# Antibody edits against a Colwelliaceae winged helix-turn-helix protein

A methionine, with its flexible, oily side chain, sits on a strand at the antibody-facing surface of this target, a winged helix-turn-helix domain-containing protein from Colwelliaceae. Every structure and binding outcome below was computed, and nothing was measured.

Target sequence: MSLQRHKGKQQVTVMGSLSICKGSRQVKVDKQEVNLTSLEFNLLTLLMKHSPELLPRASIIKQLFHGAEHKQQVINIHISNLRKKLQHYSSGLSIQAMRGQGYYLVVEKSPL

Starting antibody Fv: VH: DVQLQESGPSLVKPSQTLSLTCSVTGDSFASRSWSWIRKFPGNRLEYMGYVLYDDETAYNPSLKSRISITRDTSKNQYYLDLNSVTTEDTATYYCANFNLAYWGQGTLVTVSA VL: DIVLTQSPATLSVTPGNSVSLSCRASQSVGNSLHWYQQKSHESPRLLIKYASTRESGIPSRFRGRGRGTRFRLSINSVETEDFGMYFCQQNSSFPPTFGGGTKLEIK

Here is the predicted structure of the unmutated complex.
């Protein structure tokens, strides 16, 4: 499984049960649409880019908050909200935390 | 599948630096993150630290800043340096991927005068 | 650090019988608790990830359950190849930590 980049705004990136259309900002889990805020979408995209590796908190600040260090305090809230929305739809998706260090997306095929 | 292989000295004198290499085959080295773990006599396992795909590191505080983990993507290798070793650093050292699913075979390092 | 306490330290079992191993965490680890087997002169082998998901190639007689602070690994109808050390490991808080292990031995 891999994150793929395609030309054009209509390309769909698929990772396990998760699919994202970058141009329309449409997110689907198990082919069902999931409504994300703009920040949640950007966060998910960044998690997908590095999955299954750790996405450090510093990288989140740099890339999603333009280096605004005062936003570090709310990262956990945004991760929690995103996690709740994704966990309703698929057992193969989870956002894992390494407390104090960062987060990573685990995307598993339907193993069981 | 990913294969990892530790290499380096099996005997190190106290106060020296222990230096190990992990060679990785069968996967995309540069886009992944890597760990070092050690197992002491008596079966106690200790996570030592990681190096991420972007060279960010984190180390177990128990190592008191004696540890450095680095990588060389041109060689598909990452490294452990442990400074100022004592006999208490005698252990089997393992390299592994970030989520600890793939492990090397381990290399015993004895610290002895 | 999160301390993982495994019990019992040693389990003696006749092949064909079933066993259950315990791992208790000093604080919640959610489902970020993993089980490893290590036989003599081998590296650790991942058995169960995220409390209950078997790693690819692991026999169905291995089952994990639990969440939060209390976890168990069950082995139904133990086979002779199952003897060795079993470790739990948490990845919820840095540094990751391991339990002290349970030795599964014949008889």
């Amino acid at each position: 499984m891999s994150l793929q980049r395609h030309k054009g705004k209509q390309q769909v990136t698929v990772m396990g049960s998760l699919s994202i259309c970058k141009g329309s900002r449409q997110v689907k889990v198990d082919k069902q649409e999931v409504n994300l805020t703009s920040l949640e979408f950007n966060l998910l995209t960044l998690l997908m880019k590095h999955s299954p590796e750790l996405l450090p908190r510093a990288s989140i600040i740099k890339q999603l908050f333009h280096g605004a260090e005062h936003k570090q305090q709310v990262i956990n809230i945004h991760i929690s909200n995103l996690r709740k929305k994704l966990q309703h739809y698929s057992s193969g998706l989870s956002i894992q935390a390494m407390r104090g260090q960062g987060y990573y997306l685990v995307v598993e095929k339907s193993p069981l | 599948d990913v294969q990892l292989q530790e290499s380096g000295p099996s005997l190190v004198k106290p106060s020296q630096t222990l230096s190990l290499t992990c060679s990785v085959t069968g996967d995309s080295f540069a886009s992944r993150s890597w760990s070092w773990i050690r197992k002491f006599p008596g079966n106690r396992l200790e996570y030592m630290g990681y190096v991420l795909y972007d060279d960010e590191t984190a180390y177990n505080p128990s190592l008191k800043s004696r540890i450095s983990i680095t990588r060389d993507t041109s060689k598909n290798q990452y490294y452990l340096d442990l400074n100022s070793v004592t006999t208490e650093d005698t252990a089997t050292y393992y390299c592994a991927n970030f989520n600890l699913a793939y492990w090397g075979q381990g290399t015993l390092v004895t610290v002895s005068a | 650090d999160i301390v993982l306490t495994q019990s019992p330290a040693t389990l003696s079992v006749t092949p064909g019988n079933s066993v259950s191993l315990s791992c208790r965490a000093s604080q919640s680890v959610g489902n970020s608790l993993h089980w490893y087997q290590q036989k003599s002169h081998e590296s650790p082998r991942l058995l169960i990830k995220y409390a209950s998901t078997r790693e690819s190639g692991i026999p169905s007689r291995f089952r994990g359950r639990g969440r939060g602070t209390r976890f168990r690994l069950s082995i139904n109808s133990v086979e002779t190849e199952d003897f060795g050390m079993y470790f739990c490991q948490q990845n919820s808080s840095f540094p990751p930590t391991f339990g002290g292990g349970t030795k599964l031995e014949i008889k």

Numbering runs sequentially along each chain, not by an antibody scheme. Residues marked heavy or light belong to the antibody, and all others to the target. Initially, the heavy chain mainly covered the loop around Glu53, Leu54 and Pro56, while the light chain lay along the stretch from Gln96 to Val106. Both touched Met98.

## Heavy Arg32 to Val

Heavy Arg32 to Val appeared inconsequential for predicted binding and was dropped. Both side chains at this CDR-H1 position only grazed Glu53, suggesting that the positive charge contributed little despite its acidic neighbour.

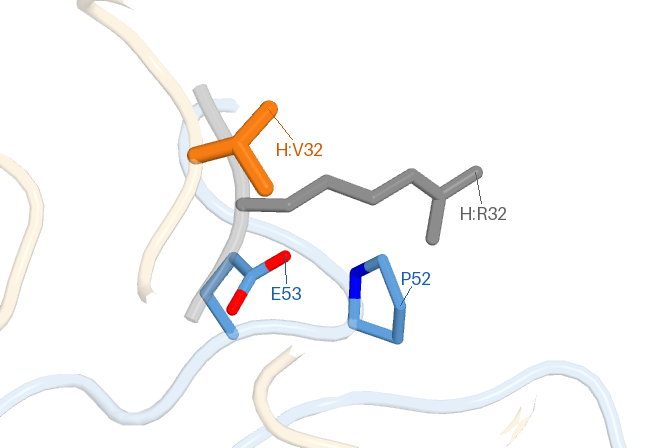
Heavy Arg32 to Val near Pro52 and Glu53, with the old side chain gray, the new one orange and target residues blue. These views use one predicted model apiece and draw its polar contacts as dashes; the discussion ignores those that don't recur across predictions.

## Heavy Tyr53 to Leu

Heavy Tyr53 to Leu seemed binding-neutral in the model and was not kept. In CDR-H2, tyrosine had rested against His50 and Glu53 and hydrogen-bonded to the Leu54 backbone. Leucine retained only the His50 contact, and a bond from heavy Ser33 to Glu53 also disappeared. Those lost interactions were apparently dispensable here.

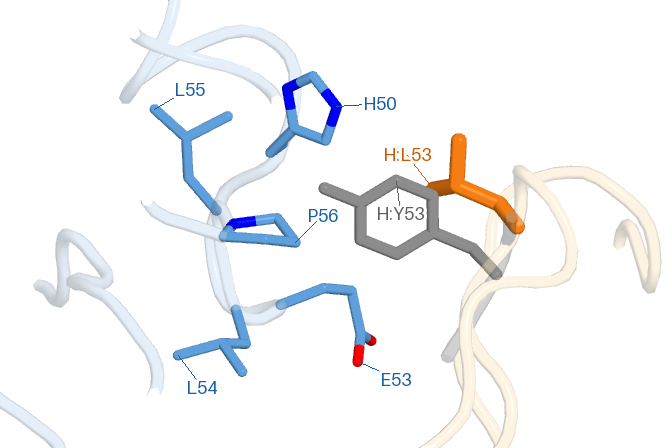
Heavy Tyr53 to Leu beside His50, Glu53, Leu54 and Pro56.

## Light Phe94 to Leu

With light Phe94 to Leu, the antibody was predicted to bind much less avidly, so phenylalanine stayed. The CDR-L3 ring had lain against Met98 and Gln101, whereas the candidate could not be placed reliably. Leucine is also hydrophobic, so shape may have mattered.

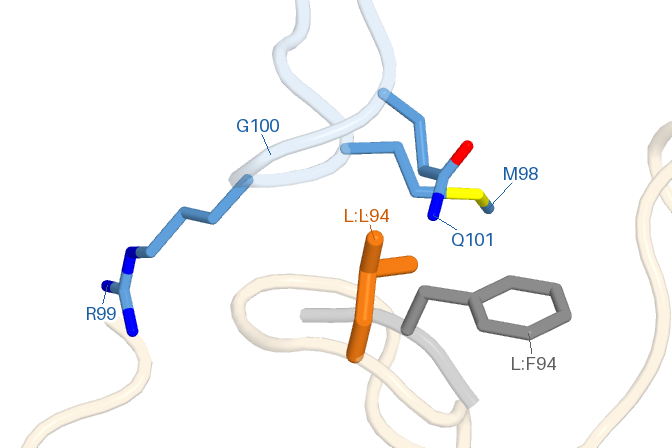
Light Phe94 to Leu, overlaid on the earlier pose, near Met98, Arg99 and Gln101.

## Heavy Leu52 to Glu

Heavy Leu52 to Glu appeared severely detrimental to predicted binding and was rejected. This CDR-H2 leucine had nestled against Leu54 and Pro56, and no dependable complex emerged without it. A carboxylate would probably shed water against those nonpolar side chains and get little in return.

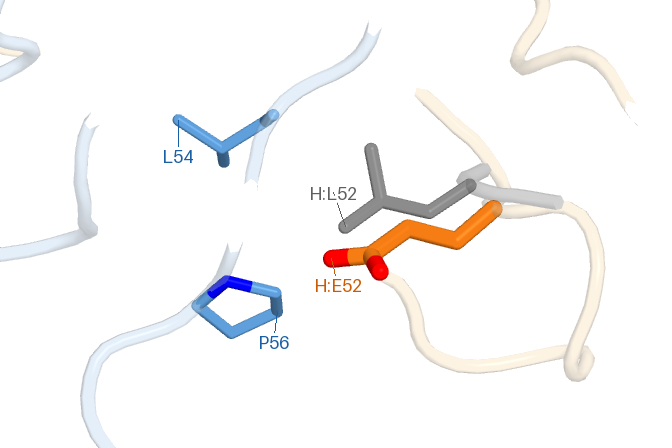
Heavy Leu52 to Glu, overlaid on the earlier pose, beside Leu54 and Pro56.

## Light Asn91 to Val

Light Asn91 to Val seemed to hurt modelled binding badly and was discarded. The CDR-L3 asparagine had hydrogen-bonded to Tyr104, which valine's side chain cannot do. The candidate's placement was uncertain, so the missing polar group is only a plausible cause.

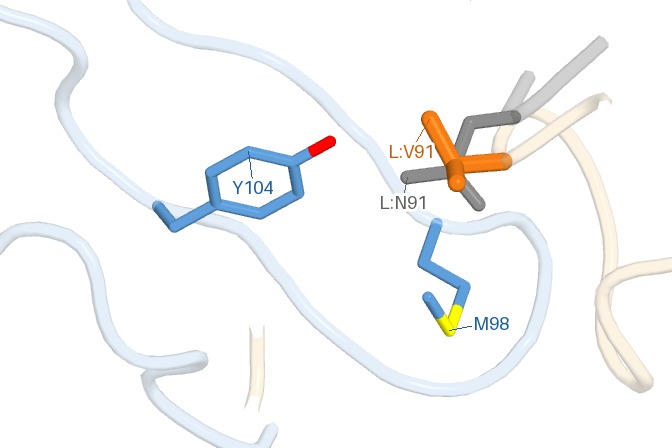
Light Asn91 to Val near Met98 and Tyr104.

## Heavy Tyr53 to Thr

With heavy Tyr53 to Thr, the antibody was expected to bind far less avidly, and tyrosine remained. No trustworthy arrangement replaced the ring's contacts with His50, Glu53 and Leu54. Since leucine had been tolerated, threonine was perhaps too short or too polar to cover His50.

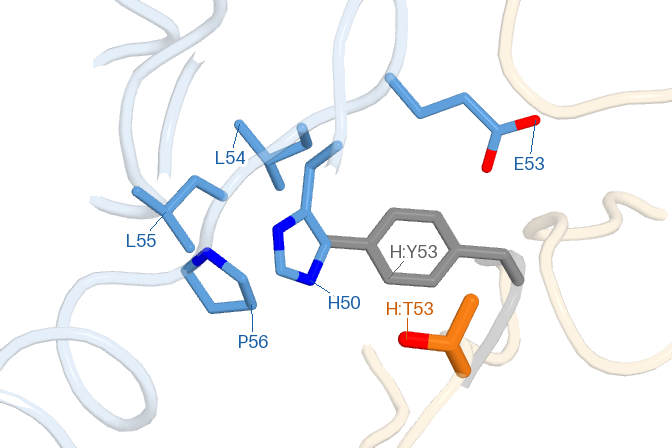
Heavy Tyr53 to Thr beside His50, Glu53, Leu54 and Pro56.

## Heavy Asp54 to Thr

Heavy Asp54 to Thr appeared highly beneficial to predicted binding, making this candidate the best design so far. The CDR-H2 aspartate had brushed Pro56, and threonine brushed both Pro56 and Ser59. Farther away, light Tyr50 gained contact with Glu108, and light Thr53 hydrogen-bonded to that residue's backbone. Removing a charge beside proline may have let the Fv settle better, though such faint local contacts hardly explain so large a gain.

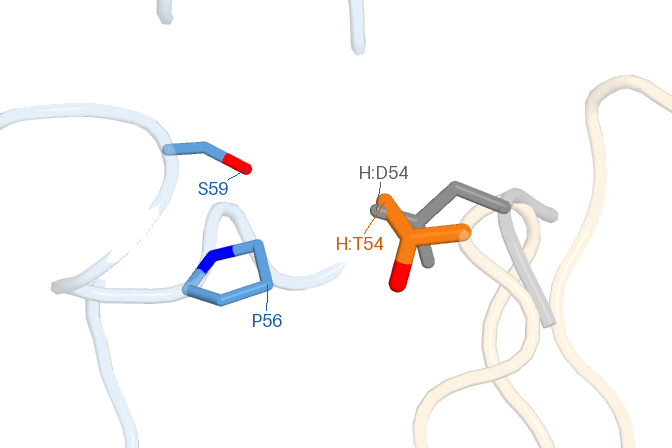
Heavy Asp54 to Thr near Pro56 and Ser59.

## Light Asn91 to Trp

Light Asn91 to Trp seemed to hurt predicted binding greatly against the best design so far, and was dropped. Asparagine now lay against Met98, as did tryptophan, but with the larger residue heavy Phe98 lost its contacts with Met98 and Tyr104. The bulky indole probably crowded its neighbour. Like valine, it also lacked asparagine's compact amide.

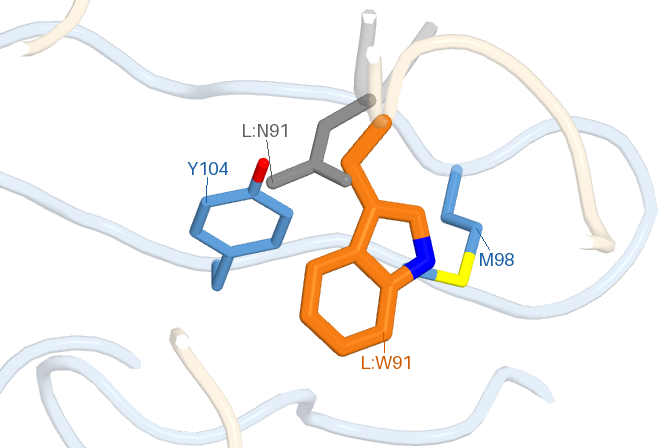
Light Asn91 to Trp near Met98 and Tyr104.

## Light Tyr50 to Arg

With light Tyr50 to Arg, the antibody was predicted to bind about as before, and the edit was set aside. The CDR-L2 tyrosine had covered Gln96, Val106 and Glu108. Arginine kept the first two but missed Glu108, despite their opposite charges. Light Asn31 also lost its hydrogen bonds to Gln96 and Glu108, and heavy Phe98 left Tyr104. The contacts do not explain why these losses cost so little.

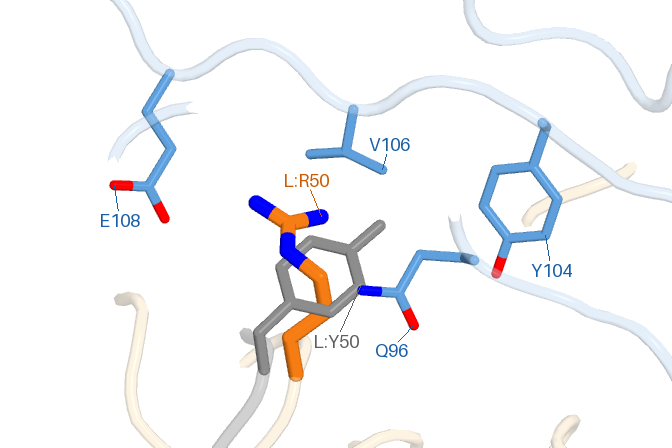
Light Tyr50 to Arg among Gln96, Tyr104, Val106 and Glu108.

## Heavy Tyr50 to Lys

Heavy Tyr50 to Lys appeared very damaging to modelled binding and was rejected. This CDR-H2 tyrosine had both pressed against Leu54 and hydrogen-bonded to Gln101. Lysine yielded no convincing complex, perhaps because a flexible, charged chain replaces a rigid ring and hydroxyl poorly.

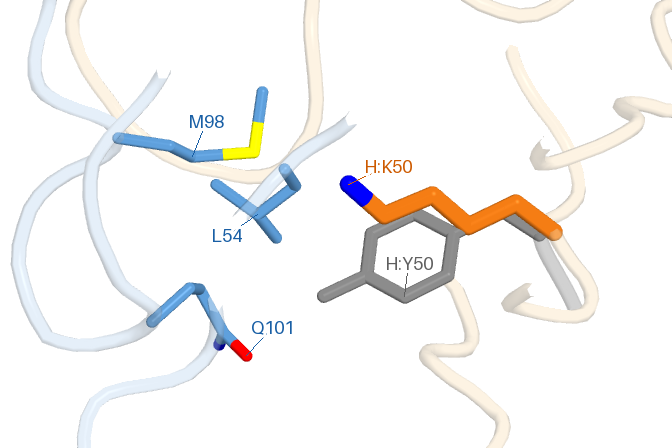
Heavy Tyr50 to Lys, overlaid on the earlier pose, near Leu54, Met98 and Gln101.

## Light Phe94 to Ile

Light Phe94 to Ile seemed to help predicted binding and joined heavy Thr54 in the best design so far. Phenylalanine had by then touched only Met98, while isoleucine reached Gln101 too. The gain came despite losing a salt bridge from heavy Arg32 to Glu53 and the bond from light Thr53 to Glu108. Isoleucine branches nearer the backbone than leucine and may fit better, although leucine was tried before heavy Thr54 was present.

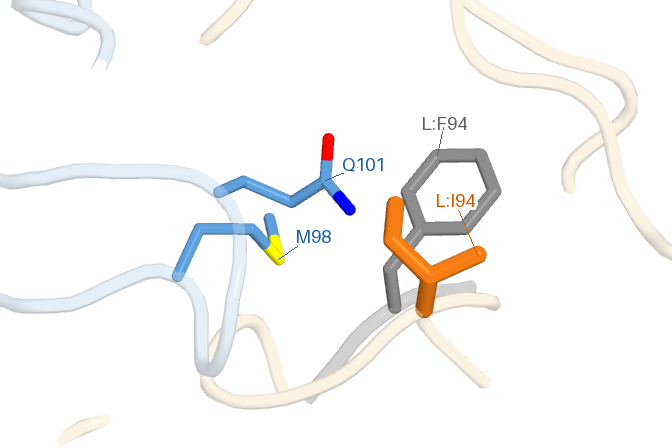
Light Phe94 to Ile beside Met98 and Gln101.

## Light Arg54 to Trp

With light Arg54 to Trp, the antibody was expected to bind much as before, so arginine stayed. Neither residue at this CDR-L2 position touched the target consistently, which probably explains why such different chemistry made so little difference.

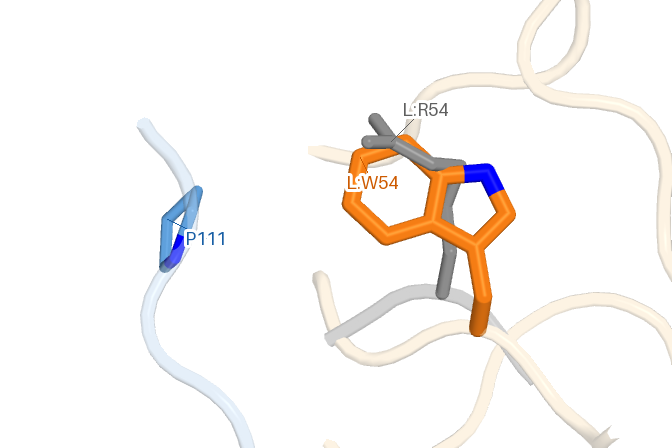
Light Arg54 to Trp, shown with Pro111.

## Light Asn91 to Ile

Light Asn91 to Ile appeared strongly detrimental to predicted binding and was discarded. Asparagine was again hydrogen-bonded to Tyr104 in the best design so far, while this candidate had no reliable placement. Together with valine and tryptophan, it suggested a need for a small polar side chain here.

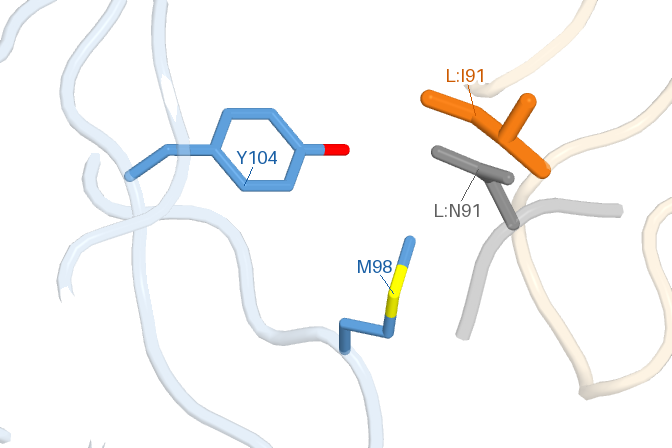
Light Asn91 to Ile near Met98 and Tyr104.

## Heavy Asn99 to Leu

Heavy Asn99 to Leu seemed to help modelled binding and was added to the best design so far. In CDR-H3, asparagine had hydrogen-bonded to the Pro52 backbone. Leucine instead settled against Pro52 and Tyr104, and covering those two rings was probably worth more than the bond.

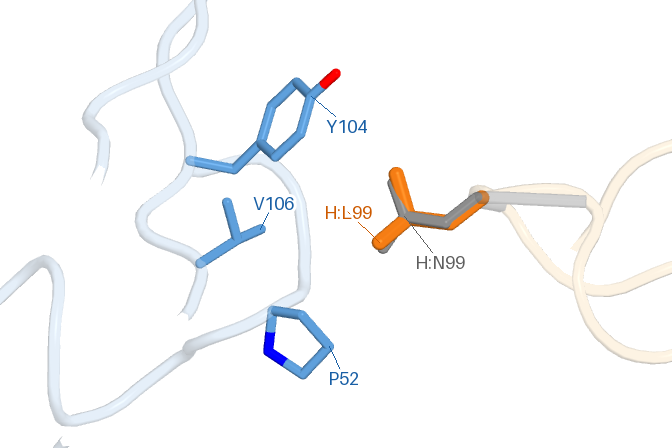
Heavy Asn99 to Leu among Pro52, Tyr104 and Val106.

## Heavy Ser33 to Lys

With heavy Ser33 to Lys, the antibody was predicted to bind far less avidly, and serine was retained. This CDR-H1 residue had held Glu53 through backbone and side-chain hydrogen bonds. Lysine offered a complementary charge but gave no credible complex, possibly because it was too long for such a close approach.

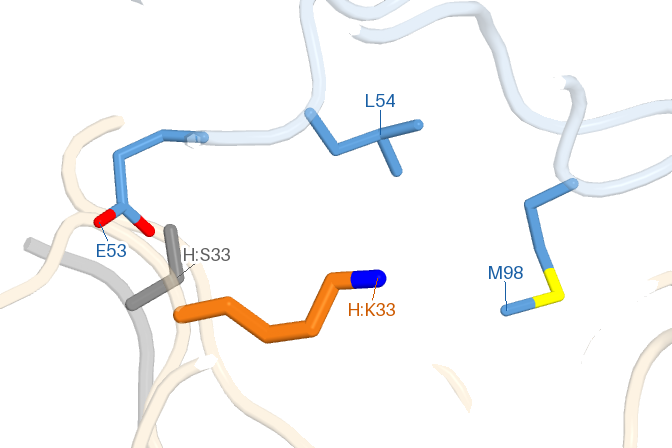
Heavy Ser33 to Lys, overlaid on the earlier pose, near Glu53, Leu54 and Met98.

## The final design

The best design overall combined heavy Asp54 to Thr, light Phe94 to Ile and heavy Asn99 to Leu. It was predicted to bind far better than the start, with a confidently modelled interface.

Final antibody Fv: VH: DVQLQESGPSLVKPSQTLSLTCSVTGDSFASRSWSWIRKFPGNRLEYMGYVLYTDETAYNPSLKSRISITRDTSKNQYYLDLNSVTTEDTATYYCANFLLAYWGQGTLVTVSA VL: DIVLTQSPATLSVTPGNSVSLSCRASQSVGNSLHWYQQKSHESPRLLIKYASTRESGIPSRFRGRGRGTRFRLSINSVETEDFGMYFCQQNSSIPPTFGGGTKLEIK

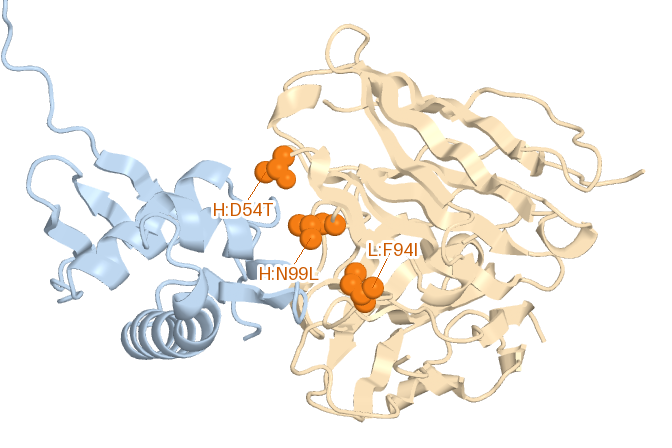
The final complex, with the target pale blue, the antibody pale orange and the changed side chains as orange spheres.

## What this target wants from a binder

The predictions favored nonpolar cover for Pro52, Leu54, Pro56, Met98 and Tyr104. Heavy Tyr50, Leu52, Phe98 and Leu99 and light Ile94 supplied it, with uncharged heavy Thr54 beside Pro56. Shape seemed to count too: isoleucine suited light position 94 where leucine had not, and heavy position 53 accepted tyrosine or leucine against His50, but not threonine.

They also favored small polar residues at heavy Ser33, facing Glu53, and light Asn91, near Tyr104, although the latter's hydrogen bond was not evident in every model, including the final one. Bonds from heavy Tyr50 to Gln101, light Asn31 to Gln96 and Glu108, and the light Ser92 backbone to Arg99 completed the interface.

The modelling argued against the charged replacements tried at heavy positions 33, 50 and 52, and against hydrophobic ones at light position 91. Heavy position 32 and light positions 50 and 54 each tolerated a very different side chain, without predicted gain.